Side-chain swaps in an antibody Fv against a HicA family toxin

The target is a type II toxin-antitoxin system HicA family toxin from an unclassified Methanoculleus.

Target sequence: MSRRPANRKARYHQISSTRSISLPRHPVVSGFETIKALKKLGFSFLRQVGSHVQMRKVVEGRRLRVTIPLHDELSTATLNTIVTDVAEFEGMTKEQIYDLLR

Starting Fv, numbered sequentially along each of VH and VL: VH: QVQLQESGPGLVKPSQTLSLTCTVSAYSIDDIYLWNWIRQHPGKGLEWIGYISFDGNTDYNPSLKSRVTISRDTSKNQFSLKLSSVTAADTAVYYCARQKLALELDSWGQGTTLTVSS VL: DIQMTQSPSSLSASVGDRVTITCRASQNIENFVAWYQQKPGKVPKPLIYSANKLQSGVPSRFSGSGSGTDFTLTISSLQPEDVATYFCHQAYTAPQTFGAGTKLELK

All structures and binding effects described here are predicted by computation, and none is measured in a laboratory.

Candidate 1. Predicted affinity class for VH D30E with VL F32H: greatly improved. The old VL phenylalanine lies against target loop residues S51 and L70. Histidine keeps a flat ring, now against G50 and S51, and adds a hydrogen bond to the S51 backbone, so a polar ring plausibly suits this loop. In CDR-H1, VH E30 only grazes target K39, losing the backbone hydrogen bond that D30 makes. Nearby, VH L34 gains target F45, while VH Y33 and K100 lose target F32. Neither swap is tested alone, and together they define the new parent sequence, the design on which further swaps are made.

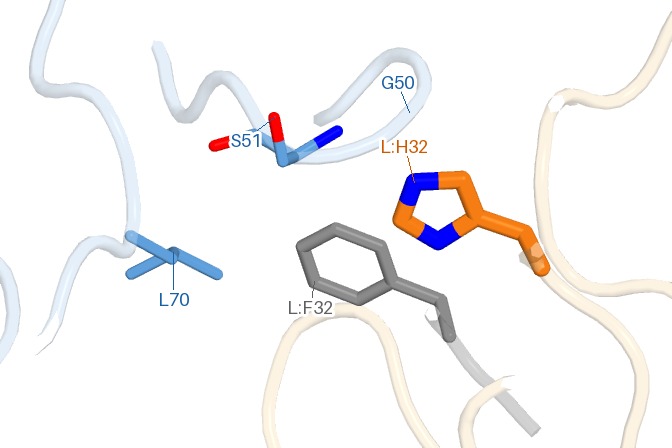
VL F32H beside target G50, S51 and L70, with the old side chain gray, the new one orange and target residues blue. Here and below, any dashes link polar atoms that lie close in one sampled model; the discussion ignores those that don't recur across predictions.

Candidate 2. For binding to the target, VH F54Y, N57R and L101I are predicted to be strongly detrimental. In the parent, all three positions meet target F45: VH F54 and L101 through nonpolar contact, and N57 through a hydrogen bond to its backbone. The variant cannot be placed reliably. An added hydroxyl, a long cation or altered branching might each disturb this cluster.

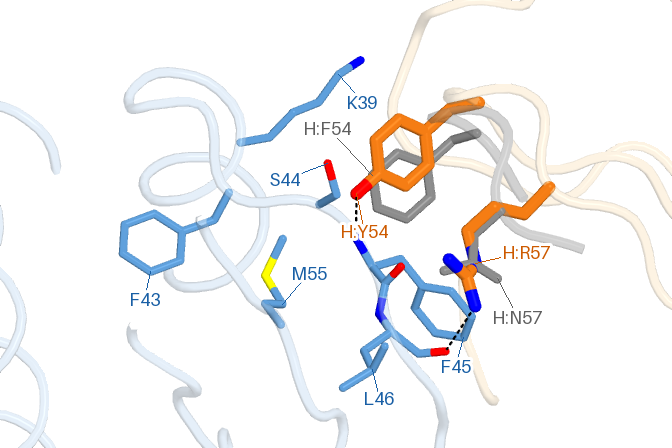
VH F54Y and N57R near target K39, S44, F45 and L46.

Candidate 3. Put simply, VH Y51I and F54I with VL T93W make the modelled binder stick far less tightly. Both original VH rings rest against target F45, and neither isoleucine does. VL W93 reaches target G50, where threonine only brushes V49, but the whole binding pose shifts. The likely lesson is that hydrophobicity alone cannot replace the broad faces of these aromatic rings.

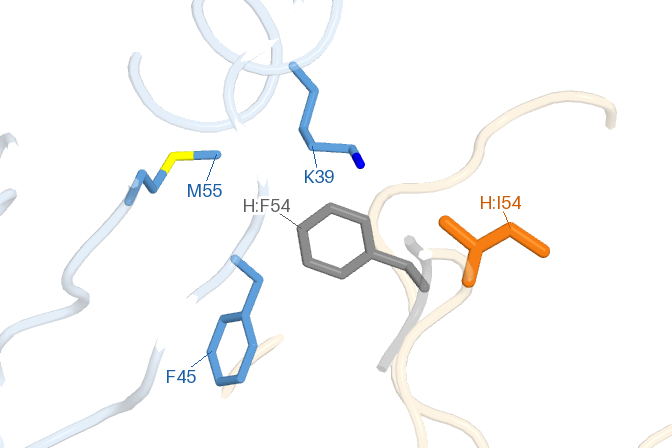
VH F54I with target K39, F45 and M55.

Candidate 4. Relative to the parent sequence, VH L34F with D55N gives a much poorer predicted binder. VH L34 contacts target F45, while D55 lies along S44 and F45 and hydrogen-bonds to the F45 backbone. No dependable binding pose emerges. Phenylalanine may crowd the site, or the neutral amide may be a weaker acceptor than the carboxylate.

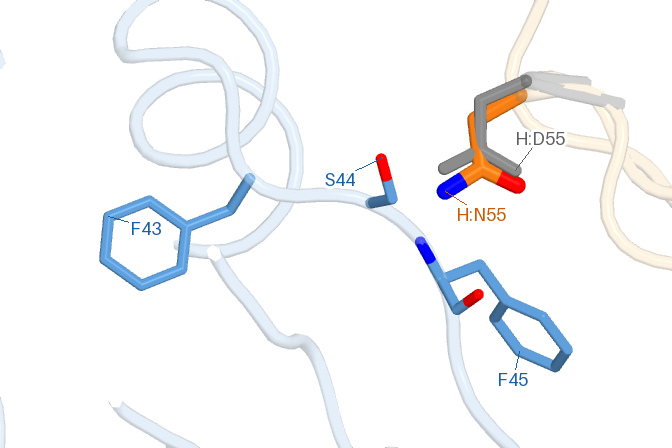
VH D55N, laid onto the parent's pose, beside target F43, S44 and F45.

Candidate 5. Predicted affinity class for VH I32D with D55Y: severely compromised. In the parent, VH I32 covers target helix residues F32, I35, K36 and K39. Despite those lysines, the patch offers much nonpolar surface, which aspartate would cover poorly. Tyrosine also replaces the compact acceptor that VH D55 presents to the target F45 backbone. The variant's placement is uncertain, so both explanations are inferences.

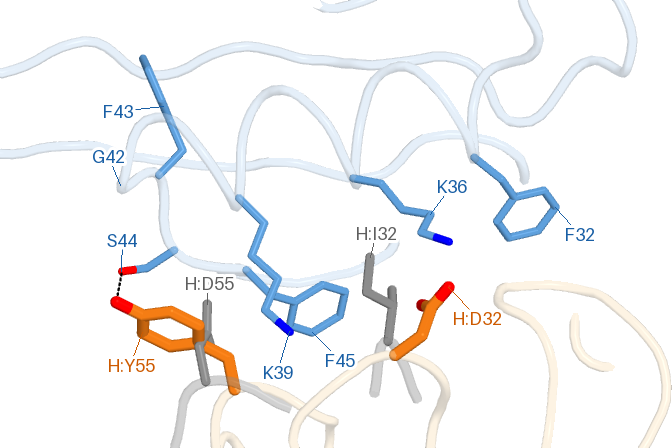
VH D55Y and I32D near target F32, K36, K39, S44 and F45.

Candidate 6. For binding to the target, VH A102P, E104G and L105P are computed to be beneficial. In CDR-H3, proline keeps the backbone hydrogen bond that VH A102 makes to target Q48, while its ring contacts S51 and L70 instead of Q48. VH K100 regains target F32, and VH F54 gains I35. Positions 104 and 105 have no stable target contact before or after, so any contribution is probably through loop shape. All three swaps enter the parent sequence.

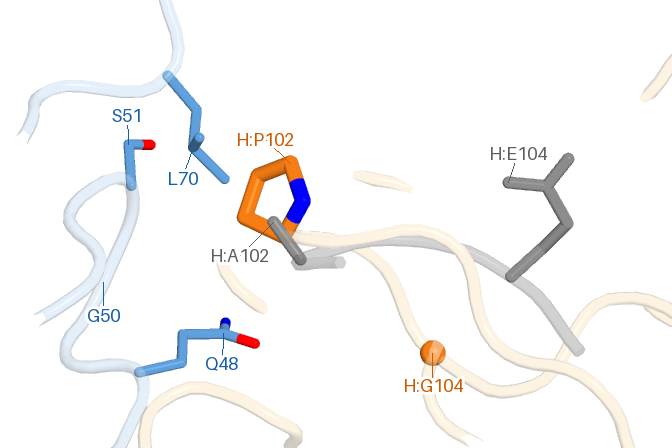
VH A102P and E104G with target Q48, G50, S51 and L70.

Candidate 7. Put simply, VH L34A with VL Y92V and A94K is expected to make the binder stick much less tightly. In the parent, VH L34 touches target F45, and VL Y92 lies over V49 and G50 with a backbone-to-backbone hydrogen bond to G50. Both side chains shrink, probably giving up useful surface, while lysine adds charge at a position with no lasting contact. The model finds no convincing pose.

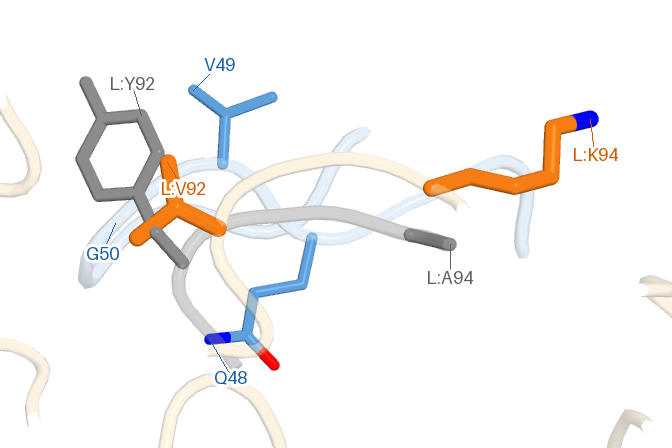
VL Y92V and A94K, laid onto the parent's pose, near target Q48, V49 and G50.

Candidate 8. Relative to the parent sequence, VH I32M with S53N yields a far poorer predicted binder. Methionine keeps target F32 and K36 but trades I35 for E33. VH N53 loses the contact that serine has with target F45, and VH L34, Y51 and F54 lose F45 too. Modest changes in shape appear able to unseat the whole cluster.

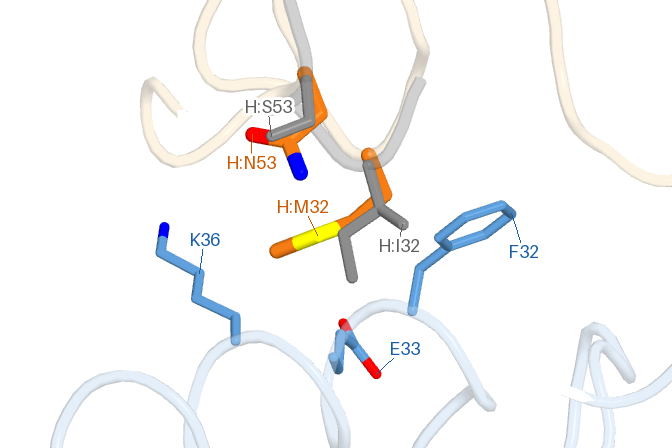
VH I32M and S53N with target F32, E33 and K36, the parent laid onto the new pose.

Candidate 9. Predicted affinity class for VH S53D with Q99L: heavily compromised. VH position 53 still contacts target F45, and position 99 still only skims Q48. VH D55 even gains a salt bridge to target K39, although VH K100 loses target F32. These contacts do not explain so large a drop. Holding a carboxylate against a nonpolar ring is one possible cost.

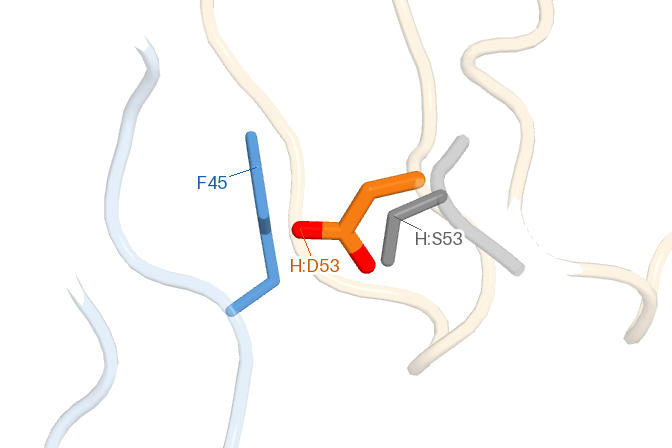
VH S53D beside target F45.

Candidate 10. For binding to the target, VH L101E with VL Y92L is predicted to be highly detrimental. In the parent, VH L101 sits against target F32 and Q48, where glutamate would probably be costly to desolvate. VL L92 removes the ring that covers target V49 and G50. The variant has no trustworthy pose to show which change matters more.

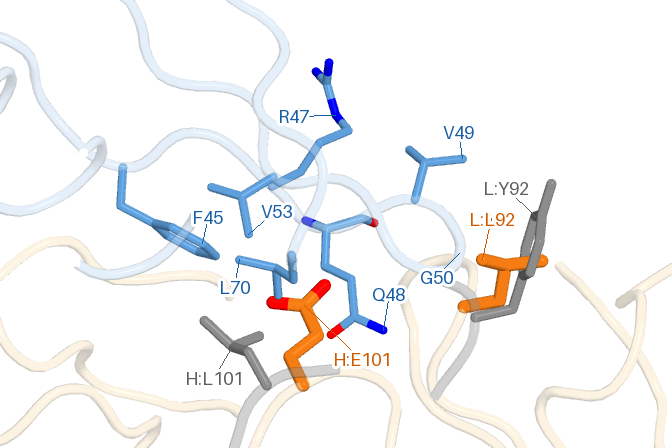
VH L101E and VL Y92L, laid onto the parent's pose, near target F45, Q48, V49 and G50.

Candidate 11. Put simply, VH N57T with VL T93R makes the modelled binder stick more tightly. By now VH N57 only brushes target S44 and F45. Threonine hydrogen-bonds to the F45 backbone and nestles against that residue, a pairing that suits its hydroxyl and methyl groups. VL R93 keeps target V49 but gives up the hydrogen bond of T93 to the Q48 backbone. The VL Y92 backbone gains a bond to target Q48 as VH P102 loses its own. Both swaps are carried into the parent sequence, with the credit undivided.

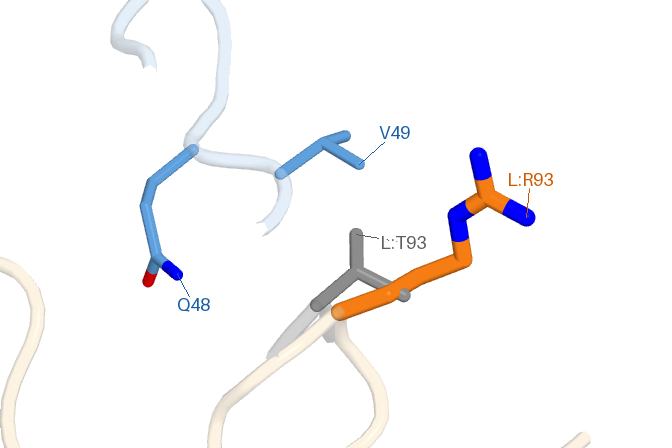
VL T93R with target Q48 and V49, the previous parent laid onto the new pose.

Candidate 12. Relative to the parent sequence, VH L34A with T57M makes a much poorer binder in the predictions. Alanine no longer reaches target F45. Methionine touches S44 and F45 but cannot supply threonine's hydrogen bond to the backbone. VH S53 and F54 also lose target F45, suggesting that the residues around it support one another.

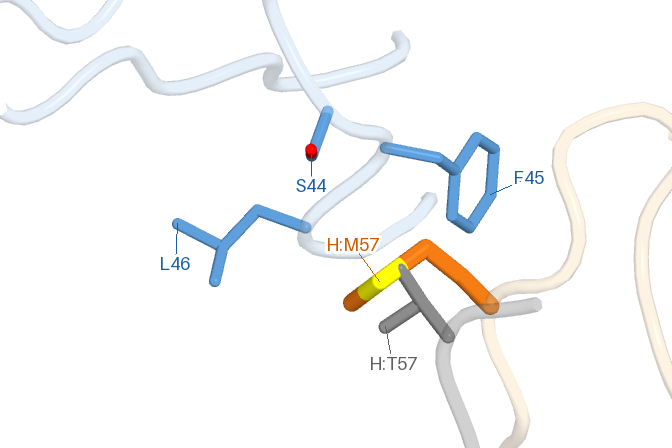
VH T57M with target S44, F45 and L46.

Candidate 13. Predicted affinity class for VH T57S with VL Y92R: sharply compromised. Serine keeps the hydrogen bond to the target F45 backbone but loses the packing, consistent with its missing methyl group. VL R92 retains contact with target G50, yet loses V49 and the hydrogen bonds to Q48 and G50. Those bonds use the VL backbone, so tyrosine's side chain may help hold CDR-L3 in position.

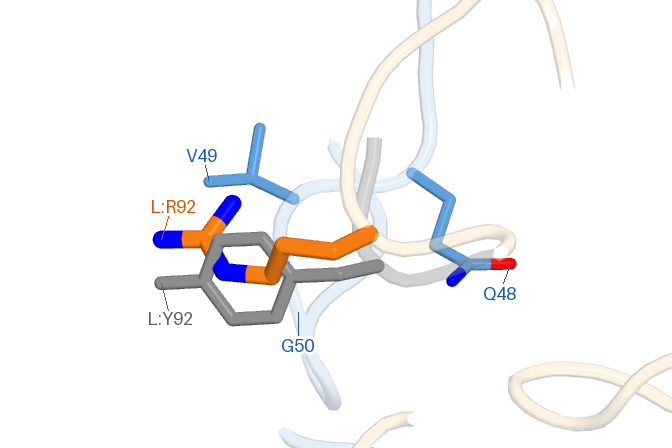
VL Y92R with target Q48, V49 and G50.

Candidate 14. For binding to the target, VH K100R with P102I is expected to be very detrimental. In the parent, VH K100 leans on target F32, and P102 fits against Q48, S51 and L70. The variant's binding mode is unresolved. Arginine keeps the charge but has a broader tip, while isoleucine adds bulk and releases proline's backbone constraint, so either could spoil the fit of CDR-H3.

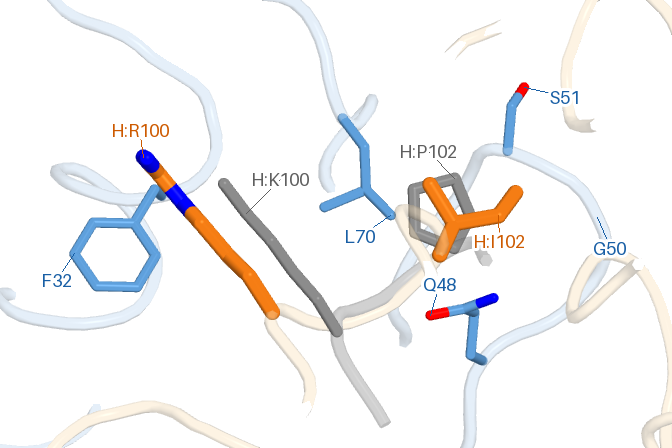
VH P102I and K100R with target F32, Q48, S51 and L70.

Candidate 15. Put simply, VH F54E with VL Y92H is predicted to make the binder stick far less tightly. VH F54 spans target I35, K39 and F45. Glutamate might pair with the lysine but would poorly cover its nonpolar neighbors. Histidine offers a smaller, more polar ring than VL Y92 to target V49 and G50. No reliable pose is available to check either idea.

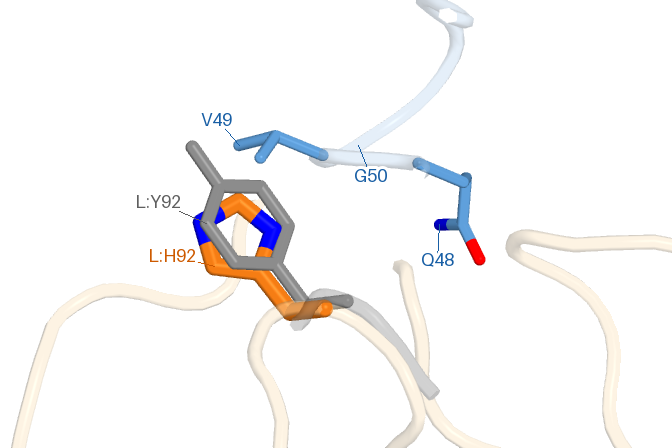
VL Y92H, laid onto the parent's pose, with target Q48, V49 and G50.

Candidate 16. Relative to the parent sequence, VH I32R with Y51L is computed to be a far poorer binder. Arginine replaces the isoleucine against target F32, I35 and K36, bringing positive charge toward a lysine-bearing helix. Leucine removes an aromatic partner of target F45. The complex cannot be modelled with confidence, but charge repulsion and lost packing are both plausible causes.

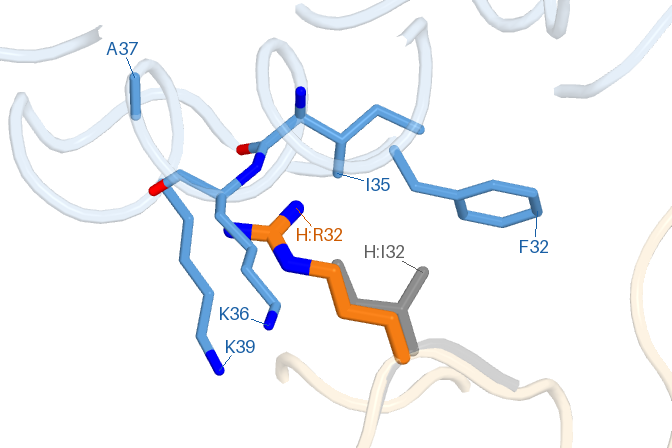
VH I32R, laid onto the parent's pose, near target F32, I35, K36 and K39.

Candidate 17. Predicted affinity class for VH L34K with T57G: greatly compromised. Both parent residues contact target F45. Lysine brings a charge to this nonpolar site, and glycine removes the side chain that both touches F45 and bonds to its backbone. The variant settles into no credible pose, so the two effects cannot be separated.

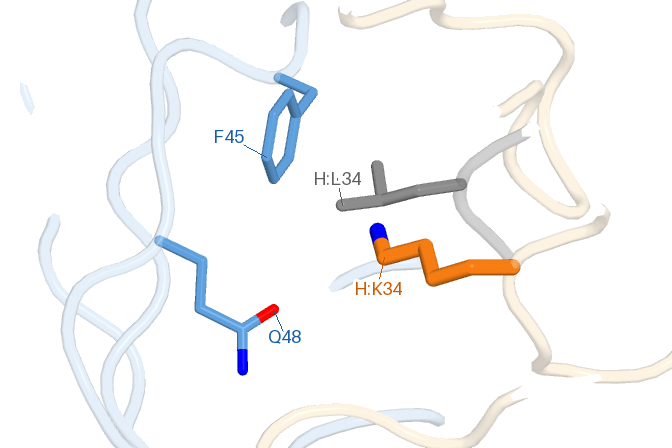
VH L34K with target F45 and Q48.

The best design is candidate 11, which carries VH D30E, N57T, A102P, E104G and L105P with VL F32H and T93R. It has a confidently modelled interface and is predicted to bind far better than the starting Fv.

Final sequence: VH: QVQLQESGPGLVKPSQTLSLTCTVSAYSIEDIYLWNWIRQHPGKGLEWIGYISFDGTTDYNPSLKSRVTISRDTSKNQFSLKLSSVTAADTAVYYCARQKLPLGPDSWGQGTTLTVSS VL: DIQMTQSPSSLSASVGDRVTITCRASQNIENHVAWYQQKPGKVPKPLIYSANKLQSGVPSRFSGSGSGTDFTLTISSLQPEDVATYFCHQAYRAPQTFGAGTKLELK

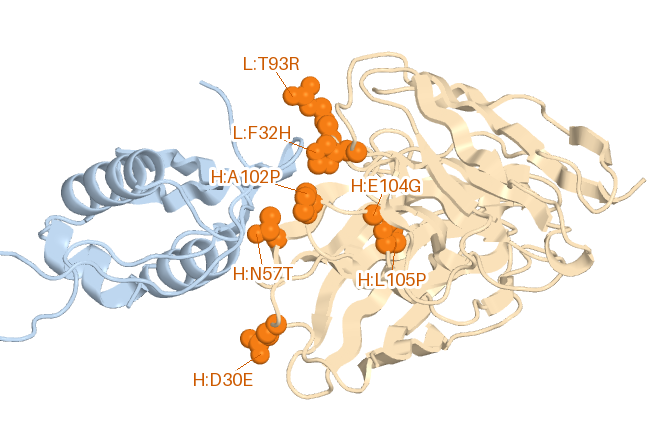
The final complex, with the target pale blue, the binder pale orange and side chains that differ from the start as orange spheres.

Because every candidate combines swaps, the preferences at single positions are inferred. Above all, the predictions favor a close fit around target F45: leucines at VH 34 and 101, aromatic rings at VH 51 and 54, a small serine at VH 53, and aspartate and threonine at VH 55 and 57 to hydrogen-bond with the strand's backbone. On the target helix, F32, I35 and K36 favor a branched nonpolar side chain at VH 32, with VH K100 also resting against target F32.

Along target Q48 to S51, the predictions favor tyrosine at VL 92, backbone hydrogen bonds from VL 91 and 92, a polar ring at VL 32 and a compact proline at VH 102. Arginine at VL 93 is accommodated against target V49. They disfavor combinations that put charge on the nonpolar contacts at VH 32, 34, 54 or 101, replace the rings at VH 51, VH 54 or VL 92, or change the size of the side chains at VH 34 and 53.